# Mutations in a nanobody designed against TsaE

The nanobody covers a surface formed by the N-terminal segment, neighbouring strands and a C-terminal helix of TsaE, a tRNA threonylcarbamoyladenosine biosynthesis protein from Gammaproteobacteria. All structures and binding effects described here are computed, and none is measured experimentally.

Target sequence: MNVLKIETTSESSLYDFGKMLSEYLLPNMTVFLKGDLGAGKTTLSRGVLHGKGHEGKVKSPTYNILENYNFDNFIIYHFDLYRVKDLEELEFMGFRDYFHKDSICLIEWPEIAMNILHEPDLVIDINFKNDNRVLYITSKSKELLSTLTQKIANEN

Starting nanobody: QWQLVESGGGLVQAGGSLRLSCTASGFTISTKDLGWYRQTAGNEREWVAFIDDDGVTLYADSVKGRFTISRDNAKNTVYLQMNSLKPEDTAVYYCAATPGIYTVEADYWGQGTPVTVSS

Computed backbone of the complex, before any changes:
């Protein structure tokens, strides 16, 4: 399957995209969120968490590495690996154990962990384009990309 | 009449390199998103590489670090530099172009250039 490319006009558009995306994220899925500082990874993550029904603040767990969000039938693990120095730090926290049939993992700054992780269900790369953002989305699931594409095309 | 024409394919030994070219006629690539795909007999086309109108590039995991996509808008041409070739890279390689608003499905495809990597 191809690359889904989306241009957004603001951070509020990233939040709304995250809320829409939440409808298509299921337990046992992993999402990589890539992009430079200030690109909107946490804003998108907040949209996903609020779309799943979380009512509260969402901040990147830059210092704690991980925040848990419990829901009735599944859990969302929100990671920020920005400050992780090496793979041994991830192994000490039991990083691999968070990927299971009842979890959704949202991983900001995934690059250090990419060699030890299975292929994610989604990779979202958020780039600046002048005052806007451009999202480049790839997936191992052709059905997921096709579904997202259809949803976005219908709203435009 | 719109056309995309690939060239540069051929027979090469494992570990070797090839550079594929794809030249457009009947339209300009400057506002298009471009990609390379490959196909083996009996299988669906596999995405290989992507480059947008701003020069942002993405690669399939199987080729990352070995292949480089680039564009030359003045020559109306997109390239795929293939290094450290493996026998599993043997395929017919296609270039493709899209409108540039959504890069979901390619509107235009070339006819393909075959690449054979011998062990």
């Amino acid at each position: 399957m191809n690359v889904l490319k989306i241009e957004t006009t603001s951070e509020s558009s990233l939040y709304d995209f995250g809320k829409m995306l939440s409808e298509y994220l299921l337990p046992n899925m992993t999402v990589f969120l890539k992009g430079d500082l200030g690109a909107g990874k946490t804003t998108l993550s907040r949209g996903v968490l609020h779309g799943k029904g979380h009512e509260g603040k969402v901040k990147s767990p830059t210092y704690n590495i991980l925040e848990n969000y419990n829901f009735d039938n599944f859990i969302i693990y929100h990671f920020d690996l920005y400050r992780v120095k090496d793979l041994e730090e991830l192994e000490f926290m039991g990083f691999r154990d968070y990927f299971h049939k009842d979890s959704i993992c949202l991983i900001e700054w995934p690059e250090i962990a990419m060699n030890i992780l299975h292929e994610p269900d989604l990779v979202i790369d958020i780039n600046f384009k002048n005052d806007n953002r451009v999202l480049y989305i790839t997936s191992k699931s052709k059905e997921l990309l096709s579904t997202l594409t259809q949803k976005i095309a219908n709203e435009n | 009449q719109w056309q995309l024409v690939e060239s540069g394919g051929g027979l090469v030994q494992a570990g070797g390199s090839l550079r594929l070219s794809c030249t457009a006629s009947g339209f300009t690539i400057s506002t298009k998103d471009l990609g390379w795909y490959r196909q083996t007999a009996g299988n669906e086309r596999e995405w290989v590489a992507f480059i947008d109108d701003d020069g942002v590039t993405l690669y399939a995991d199987s080729v990352k670090g070995r292949f480089t996509i680039s564009r030359d808008n003045a020559k109306n041409t997109v390239y795929l530099q293939m290094n450290s070739l493996k026998p599993e890279d043997t395929a017919v390689y296609y270039c493709a172009a899209t409108p540039g608003i959504y890069t979901v499905e390619a509107d235009y495809w070339g006819q393909g250039t075959p690449v054979t990597v011998s062990s």

Numbering is sequential along each chain and follows no antibody scheme. Each mutant is compared with the parent sequence, meaning the best design at that point.

## Glu105Arg

Glu105Arg, in CDR3, scores far below the parent sequence. The glutamate only grazes target Met1, yet the arginine mutant cannot be placed reliably on TsaE. So slight a contact does not explain the loss.

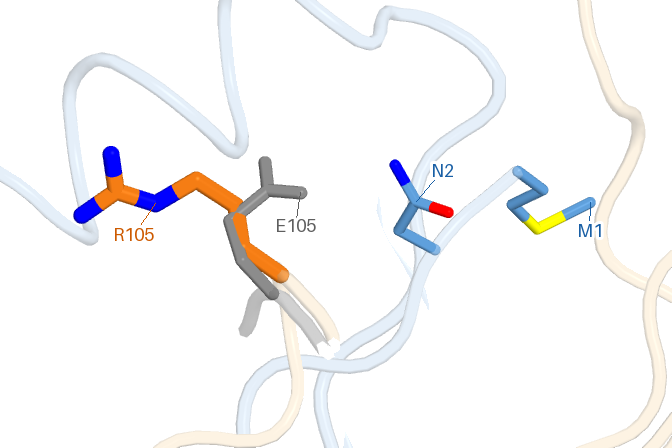
Glu105Arg near target Met1 and Asn2, with the old side chain gray, the new one orange and target residues blue. Only one of the repeated predictions is pictured each time, with dashes for its possible hydrogen bonds; the description keeps to bonds found in a majority of the models.

## Ala106Asp

Ala106Asp scores about level with the parent sequence. The CDR3 alanine has no consistent partner, whereas aspartate rests against target Met1 and hydrogen-bonds to its backbone. Binder Ile101 also gains contact with target Ile6, but these additions bring no net benefit.

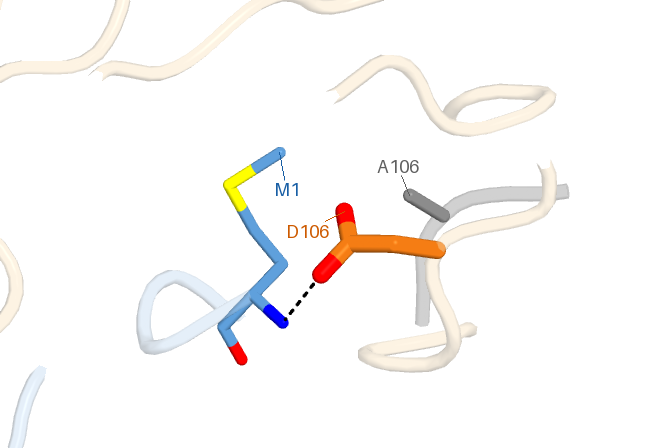
Ala106Asp beside target Met1.

## Asp52Tyr

With Asp52Tyr in CDR2, the design falls far below the parent sequence. Aspartate forms a salt bridge with target Lys5 and both contacts and hydrogen-bonds to target Tyr136; the mutant has no dependable docking arrangement. Lost charge pairing and added bulk probably both contribute.

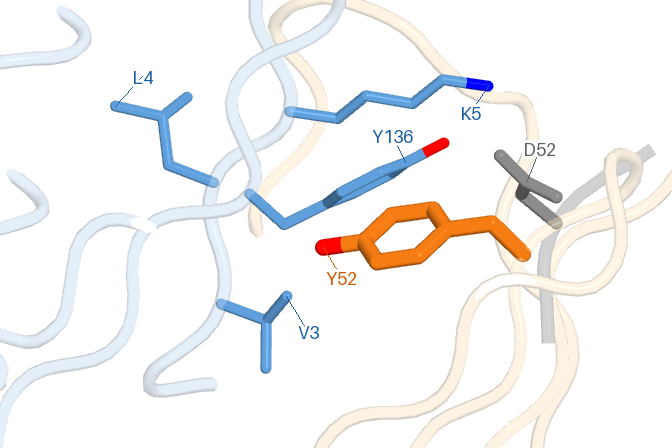
Asp52Tyr with target Val3, Leu4, Lys5 and Tyr136.

## Asp33Lys

The CDR1 mutant Asp33Lys scores far below the parent sequence. It removes a salt bridge to target Lys5, and no well-defined complex is predicted. The new lysine would plausibly repel the residue that aspartate attracts.

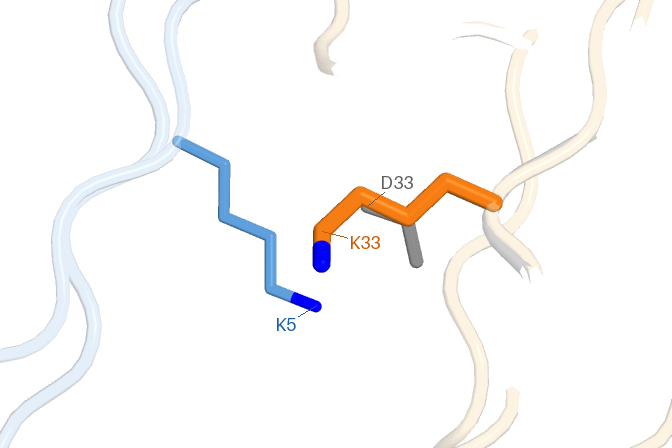
Asp33Lys, superimposed on the parent's pose, near target Lys5.

## Ala106Pro

Ala106Pro leaves the score essentially unchanged. Proline brushes target Met1, where alanine has no stable contact, and binder Tyr102 picks up target Asn156. Tolerance of both aspartate and proline suggests that this position contributes little.

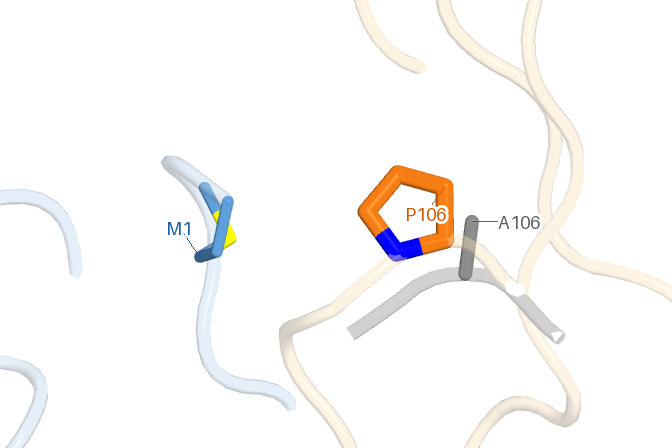
Ala106Pro next to target Met1.

## Val104His

Val104His, in CDR3, scores on a par with the parent sequence. Valine lies against target Thr149; histidine keeps that contact, adds a hydrogen bond to it and reaches target Leu4, Leu145 and Ser146. Binder Tyr102 also meets target Asn156. The cost of burying a polar ring may offset these gains.

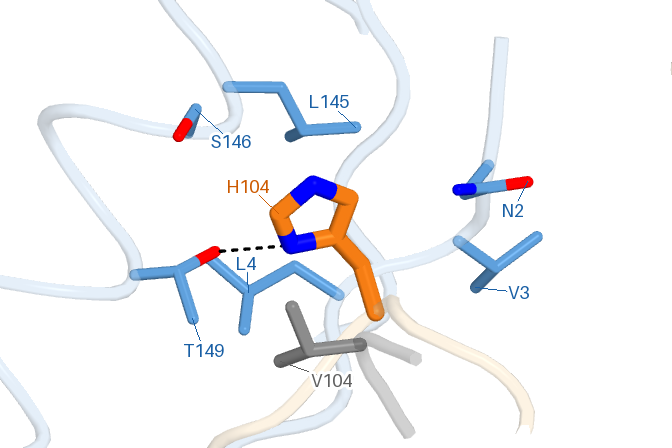
Val104His among target Leu4, Leu145, Ser146 and Thr149.

## Thr103Asn

The Thr103Asn mutant scores much like the parent sequence. This CDR3 threonine skims target Val3, Leu4 and Lys5, while asparagine skims only Val3. Neither side chain appears to support much of the interface.

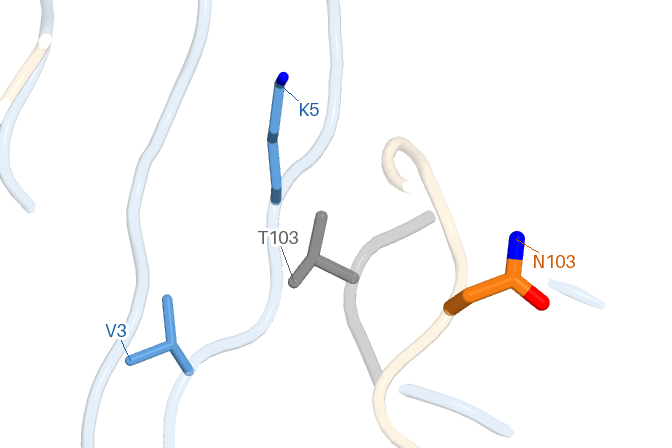
Thr103Asn with target Val3 and Lys5.

## Tyr102Asn

Tyr102Asn scores above the parent sequence, until now the starting design, and is carried forward. The CDR3 residue retains its contact with target Ile152 and gains a main-chain hydrogen bond to the backbone of target Lys5. The smaller side chain may help indirectly, letting the loop settle against the target strand.

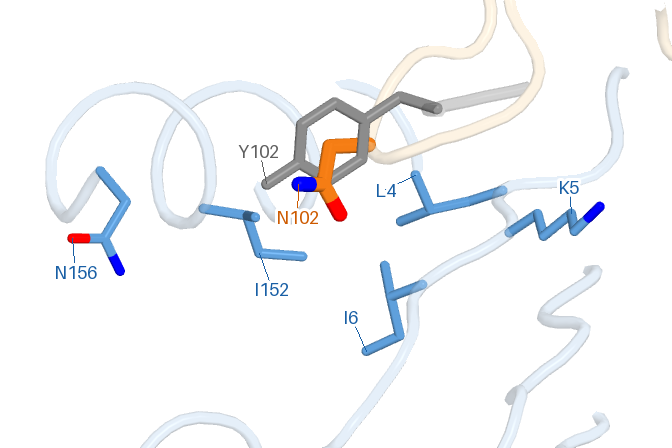
Tyr102Asn with target Leu4, Lys5, Ile6, Ile152 and Asn156.

## Leu58Trp

Leu58Trp puts the design far below the parent sequence. The CDR2 leucine sits against target Tyr136, whereas the tryptophan mutant finds no reliable position on the target. The indole is probably too large for this site.

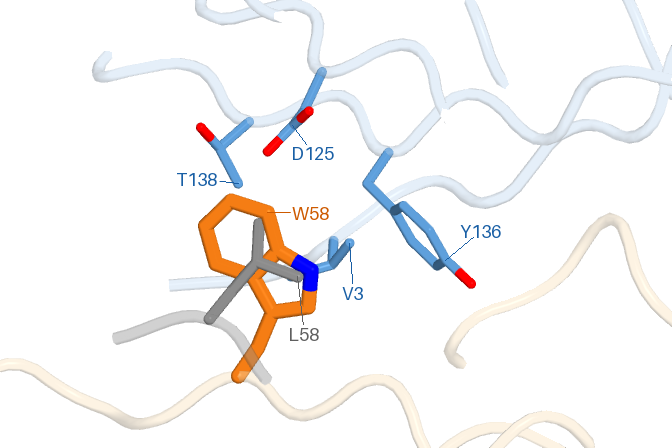
Leu58Trp near target Val3, Asp125, Tyr136 and Thr138.

## Val104Pro

Val104Pro scores below the parent sequence. In the Asn102 background, valine contacts target Asn2 and Leu4; proline contacts target Leu4 and Thr149 and makes a backbone hydrogen bond to Asn2. These contacts do not explain the decline. Since histidine is tolerated in the starting background, proline's rigidity or missing amide hydrogen may be responsible.

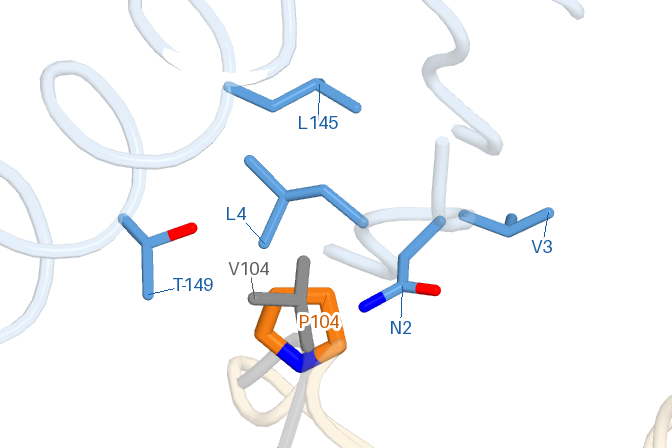
Val104Pro with target Asn2, Val3, Leu4, Leu145 and Thr149.

## Ile101Tyr

The CDR3 mutation Ile101Tyr scores above the parent sequence and is retained alongside Tyr102Asn. Tyrosine preserves isoleucine's contacts with target Lys5 and Ile6, extends to Glu7 and Val134, and hydrogen-bonds to Lys129. Its ring and hydroxyl seem suited to this partly apolar, partly charged surface. Elsewhere, target Met1 gains contacts with binder Phe50 and Thr98, plus a main-chain hydrogen bond with binder Val104.

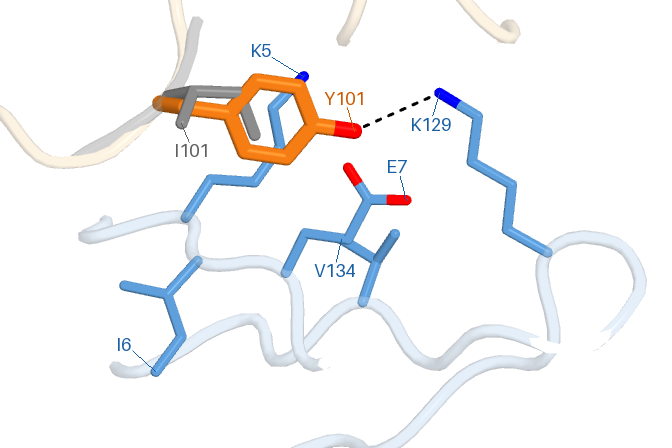
Ile101Tyr with target Lys5, Ile6, Glu7, Lys129 and Val134.

## Tyr101Glu

Tyr101Glu drops the design far below the parent sequence. Of tyrosine's interactions, glutamate keeps only the contact with target Lys5, and its carboxylate lies near target Glu7. Reduced packing and charge repulsion are the likely causes.

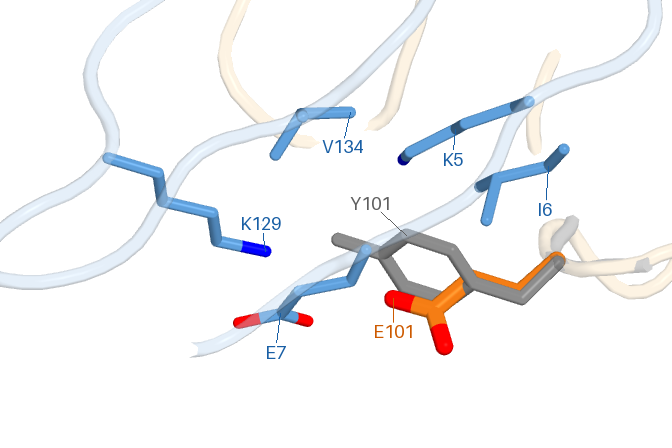
Tyr101Glu with target Lys5, Ile6, Glu7, Lys129 and Val134.

## Phe50Met

In CDR2, Phe50Met scores below the parent sequence. Phenylalanine touches target Met1, Val3 and Tyr136, while methionine keeps only the latter two. Binder Tyr37 and Thr98 also lose their packing against Met1, and binder Asp52 its packing against target Lys5. New contacts from binder Trp47 to target Met1 and binder Val104 to target Asn2 apparently fail to compensate. The flat ring may help seat the target's N-terminus.

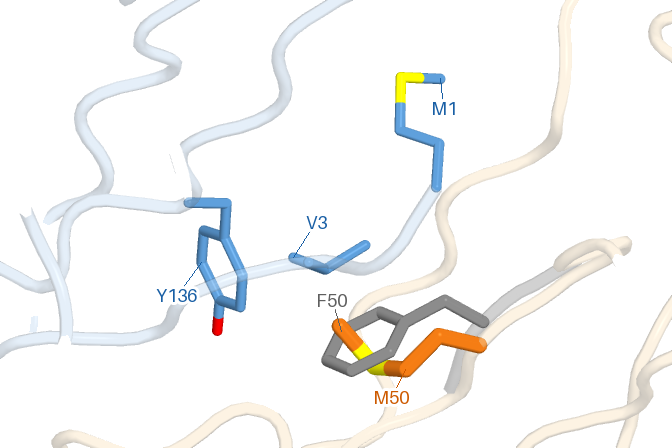
Phe50Met with target Met1, Val3 and Tyr136.

## Gly35Asp

Gly35Asp, in CDR1, comes in below the parent sequence. Aspartate presses against target Met1, which glycine scarcely reaches. However, binder Val104 loses its main-chain hydrogen bond with Met1, and binder Asp52 its packing against target Lys5. The added side chain may displace the target's N-terminal segment.

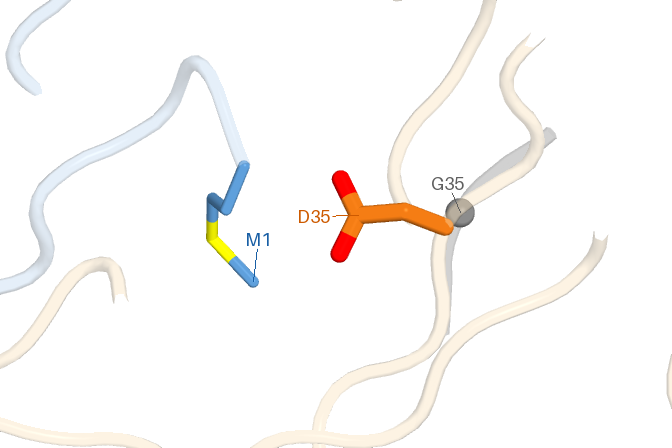
Gly35Asp beside target Met1.

## Phe50Asn

The Phe50Asn mutant scores far below the parent sequence. Without the ring that spans target Met1, Val3 and Tyr136, the modelled complex becomes uncertain. Together with the milder loss for methionine, this suggests a need for a large hydrophobic side chain.

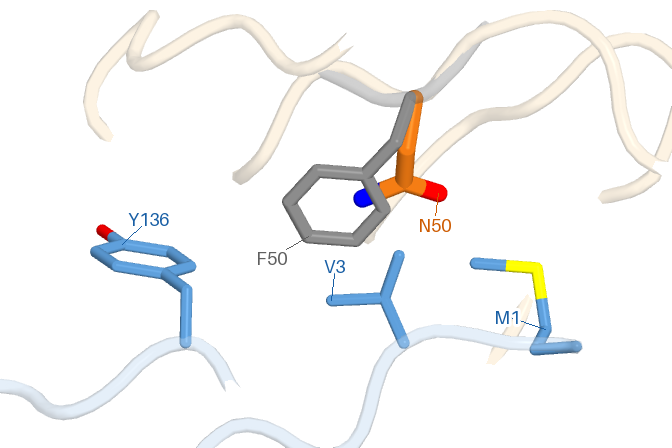
Phe50Asn, superimposed on the parent's pose, with target Met1, Val3 and Tyr136.

## Asp33Gln

Asp33Gln scores far below the parent sequence. Glutamine still touches target Lys5 but cannot reproduce aspartate's salt bridge. Because neutral and positive replacements both fare badly, the negative charge itself appears to matter.

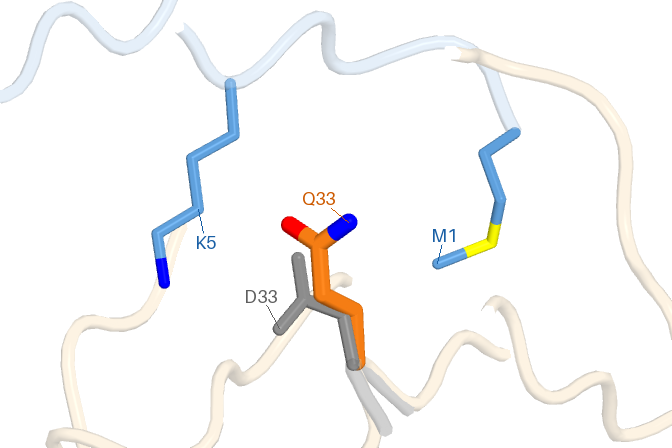
Asp33Gln near target Met1 and Lys5.

## Ile101Tyr/Tyr102Asn and the preferences of the TsaE surface

The best design overall is Ile101Tyr/Tyr102Asn. It scores far above the starting nanobody, and its interface is predicted with moderate confidence.

Final nanobody: QWQLVESGGGLVQAGGSLRLSCTASGFTISTKDLGWYRQTAGNEREWVAFIDDDGVTLYADSVKGRFTISRDNAKNTVYLQMNSLKPEDTAVYYCAATPGYNTVEADYWGQGTPVTVSS

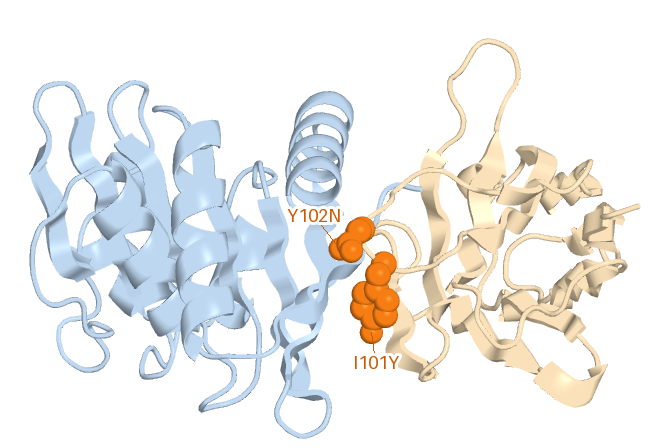
The final complex, with TsaE pale blue, the nanobody pale orange and the Ile101Tyr/Tyr102Asn side chains as orange spheres.

The predictions favor a binder that meets target Lys5 with acidic side chains, notably Asp33 and Asp52. Beside these, they favor an aromatic Phe50 over target Met1, Val3 and Tyr136, and a moderately sized hydrophobic Leu58 against Tyr136. Binder Asp53, Asp54 and Glu44 form modelled salt bridges with target Lys5, Lys129 and Lys142, respectively, although no mutant tests them.

In CDR3, the preferred residues are Tyr101, which spans the target strands, and the compact Asn102, whose backbone pairs with that of target Lys5. Binder positions 103 and 106 tolerate the substitutions tried, and extra contacts alone do not ensure a gain. For predicted binding, the changes to avoid are loss of the acids at binder positions 33 and 52, a smaller or polar residue at 50, tryptophan at 58, acids at 35 or 101, proline at 104 and arginine at 105.